# Changes to a minibinder against the Reyvirus head-to-tail stopper

Target, the head-to-tail stopper from Reyvirus: MADGFAFPYMVQTYSTVLDSWYDGSTWQDIRDASVALRDTARRTAANTEKRIVYRVPGSTEYGRDSRESLHIVWQGKRVPDWLGQSVASN

Starting binder: SIFDKIEKFVKEVSKEVKVERTDYTLILTFTALADEVVSIEENIHKVLGKKFKKTMTIKKLSEEKVAPGASGPKSAKYEVTVEVKSEKPVNN

A model of the two together, with the target as the first chain:
């Protein structure tokens, strides 16, 4: 139940130079990850694909299948205003 | 070239990159979050490969204040220096 990364939320950006996603900052809370995503989006080149993932270390003992379990929380080029917004908005 | 690839990558990461380049040295100044710079350094190492071994340094120049309206993670200004060593000794 509490078996996971201390900072499971991760901001990632896709690099066309590397043809891969590269890791950015990690966070405990989606709200903080969303702030970091917005900051990253403001500083990266236009039209870069970005995402927040939730990482689960499901491969602690399954070395053969040592695949990281990634759960995509959000992915896109433009961060929506609702992402990471407090529930008091209405 | 390798310099072109590294420069292009850092420009994807940051749209405000200061570039200083000679035949043997590439210096990039950019702003990033501390956690991002770890990943950036790792990926620059992958581009460089082992053939140009250990010719890169990253230096933190200054810490940026939290930007207005972005009270999230702290950013800082970083300088990456890549130096291509000659495959021949300089003194020979």
């Amino acid at each position: 139940m509490a078996d996971g990364f201390a900072f499971p939320y991760m901001v990632q950006t896709y690099s066309t130079v590397l043809d891969s996603w590269y890791d950015g900052s990690t966070w405990q809370d989606i709200r903080d990850a969303s702030v970091a995503l917005r900051d990253t989006a403001r500083r990266t080149a236009a039209n870069t694909e970005k995402r927040i993932v939730y990482r689960v270390p499901g491969s602690t003992e399954y070395g053969r299948d040592s695949r990281e379990s990634l759960h995509i929380v959000w992915q896109g080029k433009r961060v929506p205003d609702w992402l990471g917004q407090s529930v008091a908005s209405n | 070239s390798i310099f072109d690839k590294i420069e292009k990558f850092v420009k994807e990461v940051s749209k405000e990159v200061k570039v200083e380049r000679t035949d043997y040295t590439l210096i990039l100044t950019f702003t990033a979050l501390a956690d991002e710079v770890v990943s950036i350094e790792e990926n620059i190492h992958k581009v460089l490969g082992k053939k140009f071994k250990k010719t890169m340094t990253i230096k933190k120049l200054s810490e940026e204040k939290v930007a207005p309206g972005a009270s999230g993670p702290k950013s800082a200004k970083y300088e990456v220096t890549v130096e291509v060593k000659s495959e021949k000794p300089v003194n020979n």

Every structure and binding outcome described here comes from computation, not from experiment.

Step 1. The short version for p.Val13Ala + p.Lys65Leu: worse predicted binding. Val13, in the binder's first helix, packs against target Tyr22, and alanine offers that ring less hydrophobic surface. Binder Lys65, in the third strand, has no lasting contact. The variant cannot be placed reliably on the target, so the cause is uncertain. The starting design remains the parent, the best design so far.

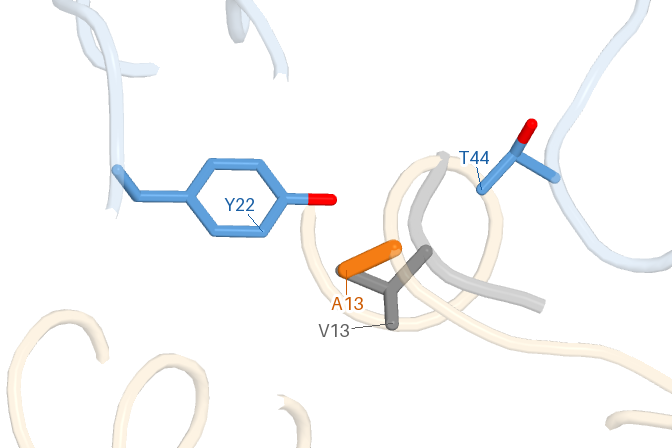
Change p.Val13Ala near target Tyr22 and Thr44, overlaid on the parent's pose, with the old side chain gray, the new one orange and target residues blue. These views use one predicted model apiece and draw its polar contacts as dashes; the text follows the consensus of the predictions, so the two can differ.

Step 2. Engagement of the target by the p.Ala34Arg + p.Lys74Asn variant is predicted to intensify. Binder loop residue 74, previously without a steady partner, now lies against target Ser25 and Trp27 and hydrogen-bonds to the Thr26 backbone, a role suited to a short amide. Position 34, in the second helix, stays free of stable contacts. The pose shifts: binder Asp35 gains hydrogen bonds to target Thr26, and binder Lys77 pairs with target Asp39, while some contacts with target Asp23, Trp27 and Ala45 lapse. Asn74 is the likelier contributor, though it is not tested alone. Both changes carry forward.

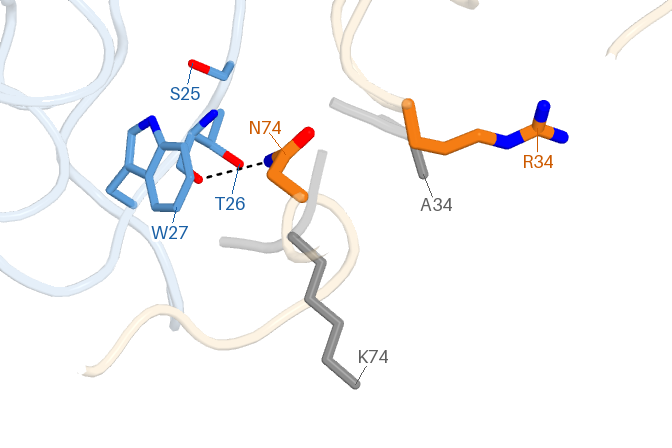
Changes p.Lys74Asn and p.Ala34Arg with target Ser25, Thr26 and Trp27, the old binder overlaid on the new pose.

Step 3. Variant p.Asp35Met + p.Asn43Asp + p.Pro68Asp behaves, in prediction, as a severely compromised binder. In the binder's second helix, Asp35 hydrogen-bonds to target Thr26 and Asn43 rests on target Leu18. Methionine is a poor hydrogen-bond partner, and aspartate at 43 would bring charge beside a hydrophobic group. Binder Pro68 has no regular contact but may shape its loop. No dependable complex emerges, and the parent stands.

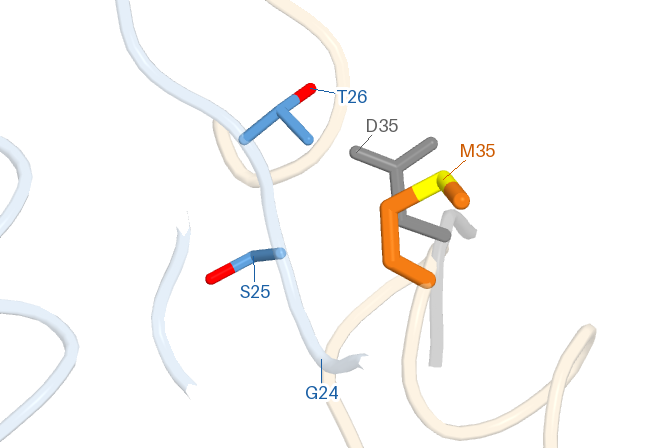
Change p.Asp35Met beside target Gly24, Ser25 and Thr26, overlaid on the parent's pose.

Step 4. Once p.Lys5His + p.Leu33Phe is introduced, the modelled interaction strengthens. Leu33, in the binder's second strand, packs only on target Trp27, whereas phenylalanine also reaches Ser25 and Ala36. The broader ring plausibly covers this patch more fully. First-helix position 5 just grazes target Val17 with either side chain. Elsewhere, binder Asn74 adds a hydrogen bond to target Thr26 and binder Ser39 regains packing on target Asp23, although binder Asp35 leaves target Ser25 and binder Lys77 nears the like charge of target Arg43. The pair is retained.

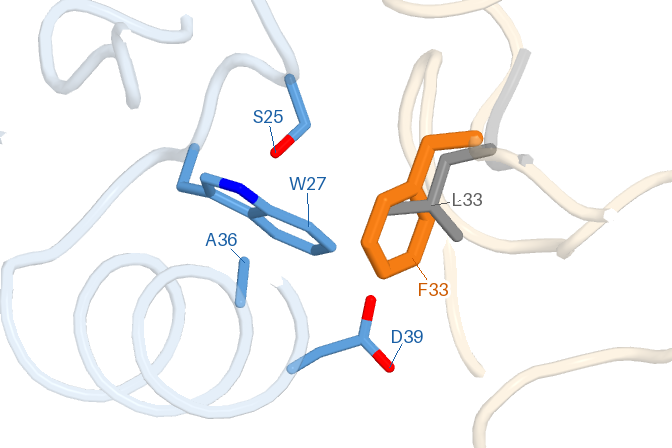
Change p.Leu33Phe with target Ser25, Trp27, Ala36 and Asp39.

Step 5. In short, p.Val13Asp + p.Glu36Trp is expected to bind much worse. Aspartate would put a charge where binder Val13 meets the ring of target Tyr22. Glu36, in the binder's second helix, lies on target Gly24 and forms a salt bridge with target Arg43; tryptophan is bulky and cannot supply the charge. Either change could explain why the model finds no secure pose. Neither is kept.

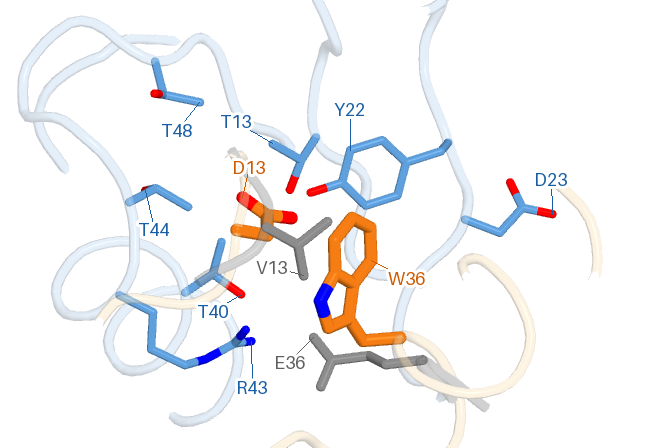
Changes p.Glu36Trp and p.Val13Asp near target Tyr22, Thr40 and Arg43, overlaid on the parent's pose.

Step 6. Predicted engagement by the p.Phe9Ile + p.Glu12Ile + p.Lys77Phe variant wanes sharply. In the binder's first helix, Phe9 packs among target Ser15, Val17, Leu18 and Tyr22, while Glu12 hydrogen-bonds to target Ser15 and Thr16. Isoleucine provides neither the flat ring nor the carboxylate. Phenylalanine at 77, in the fourth strand, also forfeits the salt bridge to target Asp39. The binding mode becomes uncertain, blame cannot be divided, and the parent is unchanged.

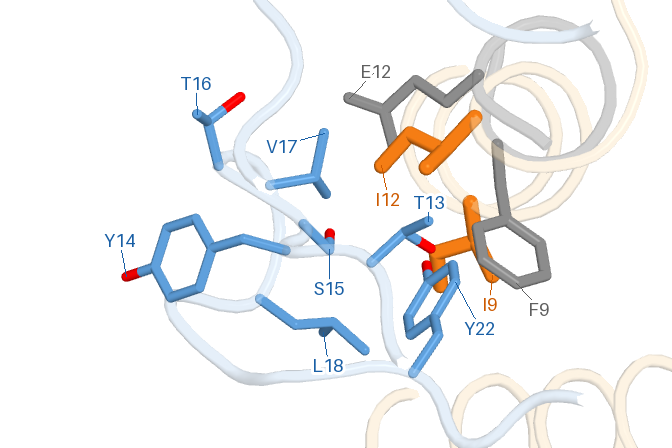
Changes p.Glu12Ile and p.Phe9Ile with target Ser15, Thr16, Val17, Leu18 and Tyr22.

Step 7. Variant p.Val13Ala + p.Ser71Lys is modelled as a compromised binder. Binder Val13 packs on target Tyr22 and bonds through its backbone to target Arg43; alanine only brushes these residues and Thr44. Lys71, replacing a binder loop serine without steady contacts, just reaches target Phe7. Binder Phe33 trades target Ala36 for Asp39, and new contacts form with target Trp27 and Arg42. These mixed effects do not single out a cause, and the variant is dropped.

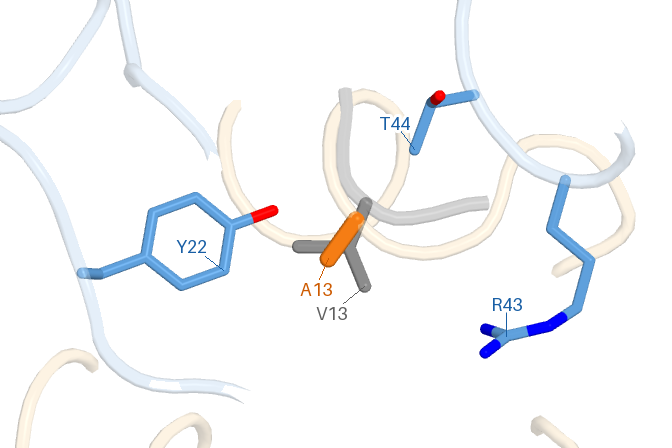
Change p.Val13Ala with target Tyr22, Arg43 and Thr44.

Step 8. With p.Phe9Ile + p.Ser14Val in place, the computed interaction weakens greatly, and no trustworthy pose remains. Ser14, in the loop after the binder's first helix, has only a glancing contact with target Arg43. Phe9 has much more to lose, so the likelier explanation is that branched isoleucine fits poorly between target Val17, Leu18 and Tyr22. The parent stays.

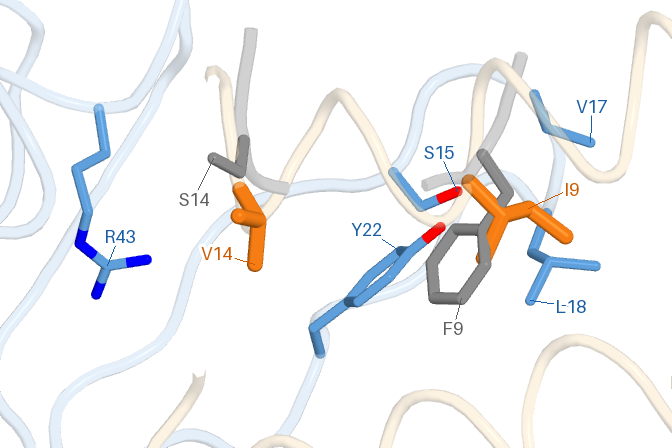
Changes p.Phe9Ile and p.Ser14Val with target Val17, Leu18, Tyr22 and Arg43.

Step 9. The short version for p.Glu12Tyr + p.Pro73Ile: far worse predicted binding. Tyrosine can hydrogen-bond, but its long, rigid ring probably cannot reproduce the bonds from binder Glu12 to target Ser15 and Thr16. Binder Pro73 rests on target Phe7; isoleucine remains hydrophobic but releases proline's constraint on the loop. The model cannot settle on a complex, and both changes are discarded.

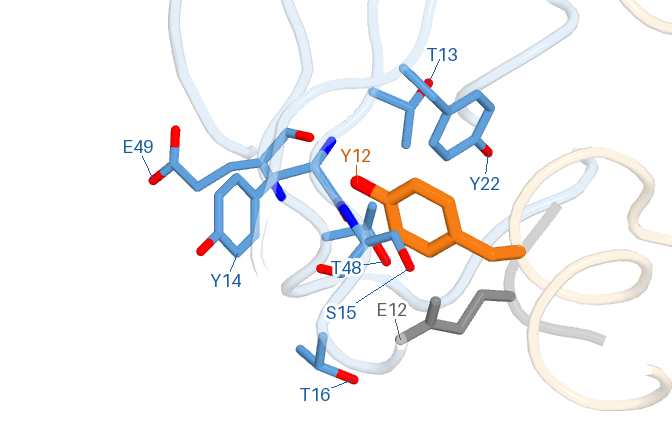
Change p.Glu12Tyr near target Tyr14, Ser15 and Thr16, overlaid on the parent's pose.

Step 10. Engagement by the p.Lys8Tyr + p.Lys77Gln variant is expected to fall steeply. Lys8, in the binder's first helix, packs on target Val17, where an aromatic ring may be awkward to accommodate. Glutamine at binder position 77 removes the repulsion from target Arg43, but also the salt bridge to target Asp39. Without a reliable pose, these effects cannot be separated. The parent holds.

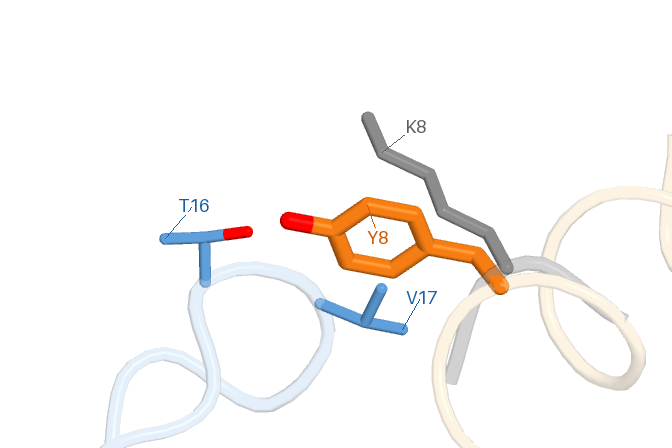
Change p.Lys8Tyr beside target Thr16 and Val17, overlaid on the parent's pose.

Step 11. Variant p.Phe9Trp + p.Lys15Glu + p.Phe33Trp behaves as a much poorer binder in the model. Binder Trp9 keeps target Val17, Leu18 and Tyr22 but loses Ser15, and binder Trp33 keeps target Ser25 and Trp27 but loses Ala36. The larger rings thus reach fewer partners, suggesting that shape matters more than area. In the binder loop, Glu15 retains the backbone bond to target Arg43 but moves its packing from that residue to Thr44 and Ala45, also bonding to the Ala45 backbone. None of the changes is adopted.

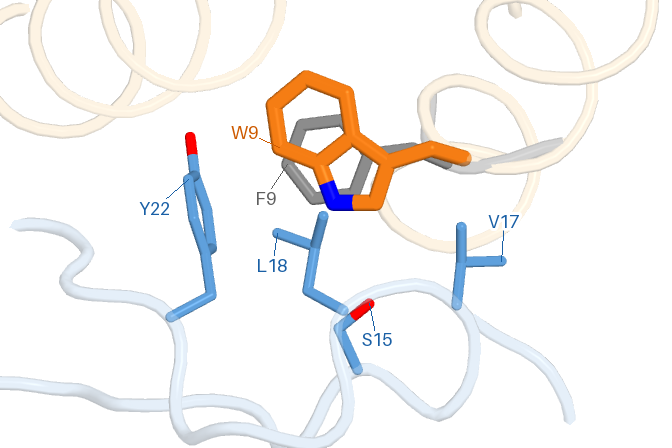
Change p.Phe9Trp with target Ser15, Val17, Leu18 and Tyr22.

Step 12. Once p.Asp35Leu + p.Glu36Arg is introduced, the predicted interaction weakens drastically. Leucine cannot replace the hydrogen bond from binder Asp35 to target Thr26, and arginine at 36 would turn the attraction to target Arg43 into repulsion. Losing both acids from the second helix plausibly explains the absence of a credible pose. The parent is retained.

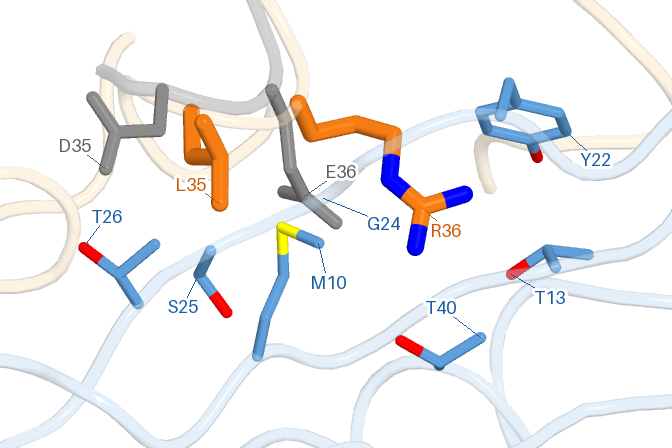
Changes p.Glu36Arg and p.Asp35Leu near target Gly24, Thr26 and Thr40, overlaid on the parent's pose.

Step 13. In brief, p.Lys8Ala + p.Val13Ala + p.Ser14Ile is predicted to bind better. Binder Ala8 preserves the packing on target Val17, so that contact does not require a long side chain. Binder Ala13 only skims target Tyr22, Arg43 and Thr44, and Ile14, like the serine before it, grazes target Arg43. The gains lie elsewhere: binder Glu12 and Lys15 bond to the backbones of target Ala45 and Arg42, respectively, and binder Phe33 adds target Asp39. Smaller side chains may let the helix settle, but Ala13 also appears in the poorer variants of steps 1 and 7, so its effect may depend on its companions. This variant becomes the parent.

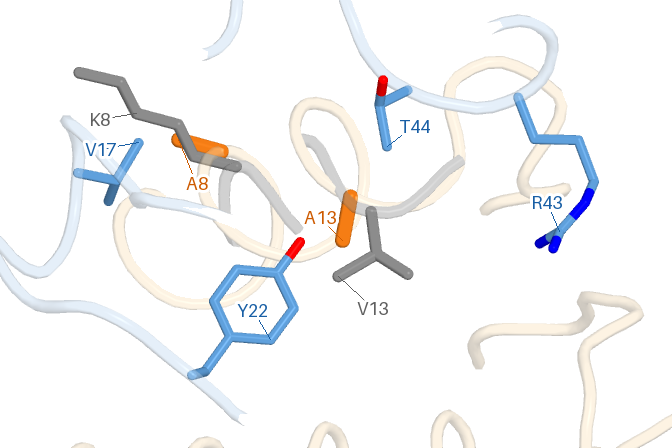
Changes p.Val13Ala and p.Lys8Ala with target Val17, Tyr22, Arg43 and Thr44.

Step 14. Engagement by the p.Asp4Ser + p.Lys65Leu + p.Glu79Gln variant intensifies in the prediction. These positions lie in the binder's first helix, third strand and fourth strand, and none touches the target consistently before or after. Each change removes a charge, but the contacts do not explain the improvement. All three carry forward.

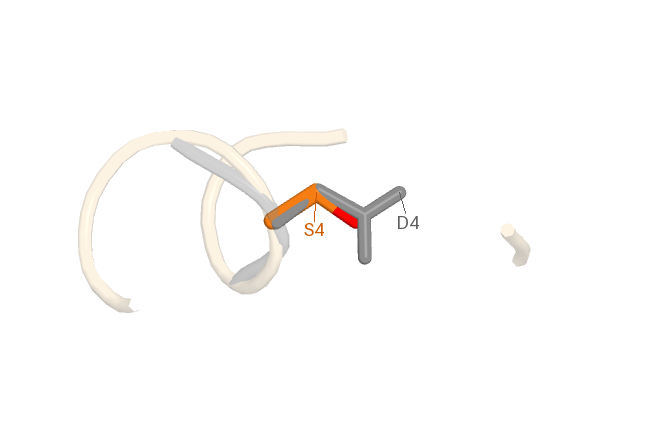
Change p.Asp4Ser, with no target residue close enough to be drawn.

Step 15. Variant p.Phe9Leu + p.Glu36Gln + p.Pro73Arg is computed to be a heavily compromised binder. Leucine keeps binder position 9 hydrophobic but offers no ring to target Tyr22. Glutamine at 36 might preserve the parent's hydrogen bond to target Thr40, though not the salt bridge to Arg43. Arginine replaces the loop proline that meets target Phe7. The placement becomes unreliable, and the parent stands.

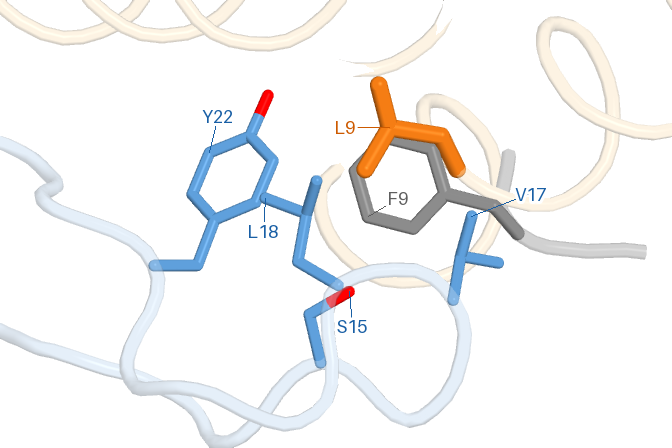
Change p.Phe9Leu with target Ser15, Val17, Leu18 and Tyr22.

Step 16. With p.Glu12Tyr + p.Phe33Met + p.Gly72Val introduced, the modelled interaction weakens markedly, leaving no well-defined complex. Tyrosine again removes the binder carboxylate that serves target Ser15 and Thr16. Flexible methionine may cover target Ser25, Trp27, Ala36 and Asp39 less well than the Phe33 ring. Binder Gly72 barely reaches target Phe7, but valine could strain its loop. The changes are set aside.

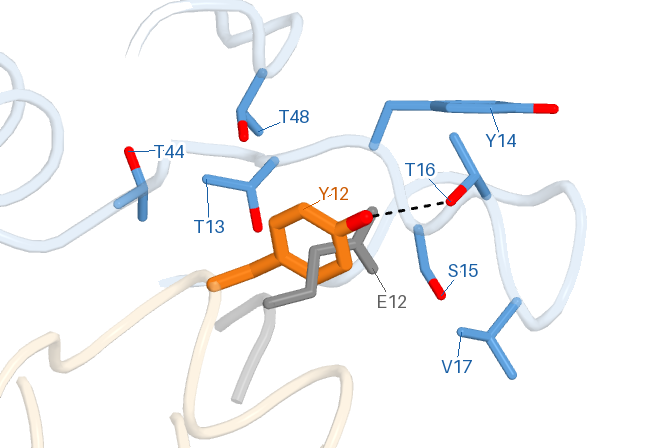
Change p.Glu12Tyr with target Tyr14, Ser15, Thr16 and Val17.

Step 17. The short version for p.Phe9Val + p.Asn74Leu: much worse computed binding. Valine is probably too small to span target Ser15, Val17, Leu18 and Tyr22 as binder Phe9 does. Leucine resembles binder Asn74 in size and might still lie against target Trp27, but its side chain cannot hydrogen-bond to Thr26. No convincing pose is found, and the parent remains.

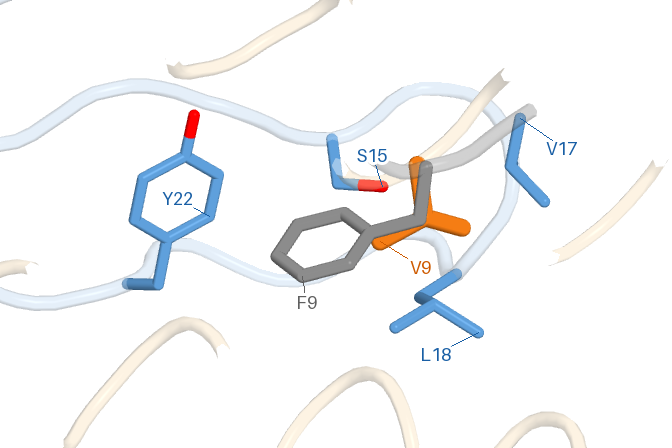
Change p.Phe9Val with target Ser15, Val17, Leu18 and Tyr22.

Step 18. Predicted engagement by the p.Ala13Asn + p.Ser39Met + p.Lys77Gln variant wanes severely. Asparagine brings a polar group to where binder Ala13 now packs on target Tyr22. Ser39, in the binder's second helix, sits against target Asp23 and bonds to its backbone; methionine is longer and lacks the hydroxyl. Gln77 again gives up the salt bridge to target Asp39. The pose is unresolved, no single cause is established, and nothing is carried forward.

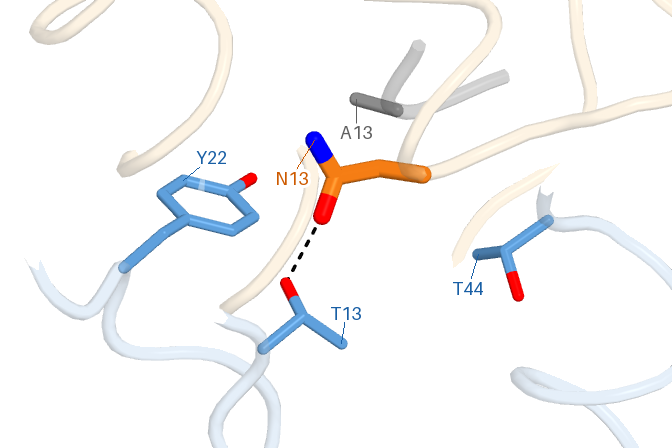
Change p.Ala13Asn with target Thr13, Tyr22 and Thr44.

Step 19. Variant p.Glu12Arg + p.Asp35Glu + p.Glu36Arg behaves, by computation, as a far weaker binder. Binder Arg12 offers donors where glutamate offers acceptors to target Ser15 and Thr16, and binder Arg36 would face the positive charge of target Arg43. Glu35 keeps its charge, but its extra length may misalign the bonds to target Thr26. The model gives no assured placement, and the parent is kept.

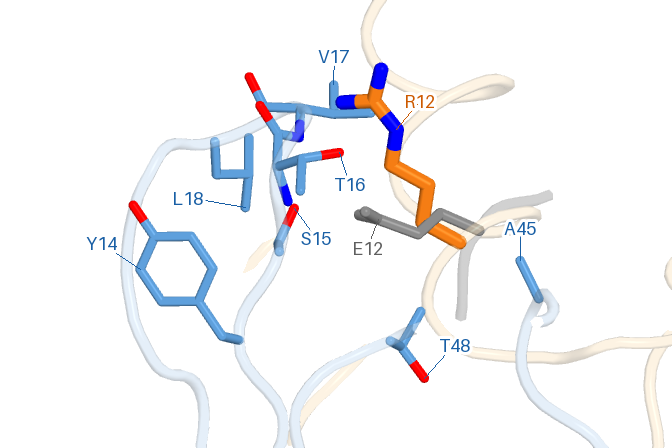
Change p.Glu12Arg near target Ser15, Thr16, Val17 and Ala45, overlaid on the parent's pose.

The best design overall is the variant from step 14, which also carries the changes of steps 2, 4 and 13. It is predicted to bind far better than the starting design, and its interface is modelled with confidence.

Final binder: SIFSHIEAFVKEAIKEVKVERTDYTLILTFTAFRDEVVSIEENIHKVLGKKFKKTMTIKKLSEELVAPGASGPNSAKYQVTVEVKSEKPVNN

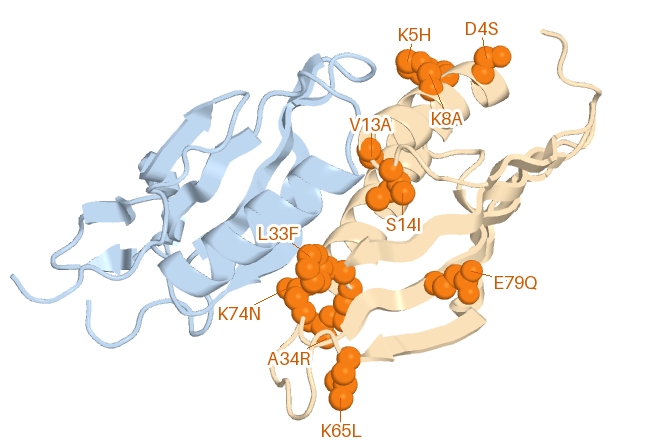
The whole final complex, with the target pale blue, the binder pale orange and side chains that differ from the start as orange spheres.

For this target, the predictions favor two well-fitted aromatic rings surrounded by specific polar contacts. Binder Phe9 occupies the site formed by target Ser15, Val17, Leu18 and Tyr22, and binder Phe33 covers target Ser25, Trp27, Ala36 and Asp39. Beside Phe9, small nonpolar side chains suffice, with alanine at both 8 and 13 in the best design. Binder Asn43 meets target Leu18, and binder Pro73 meets target Phe7.

The favored polar partners are binder Glu12 for target Ser15 and Thr16, the short Asp35 and Asn74 for target Thr26, and Ser39 for the backbone of target Asp23. Charges are complementary, with binder Glu36 facing target Arg43 and binder Lys77 facing target Asp39. Binder Lys15 lies along target residues 42 to 44 and bonds to their backbone.

The predictions argue against aliphatic residues or tryptophan in place of either phenylalanine, polar residues at binder position 13, loss of the acids at 12 and 36 or the lysine at 77, and hydrophobic replacements at 35, 39 and 74. Because every step combines changes, these preferences are inferences, best supported at binder positions 9, 12, 35, 36 and 77, where varied replacements repeatedly accompany large predicted losses.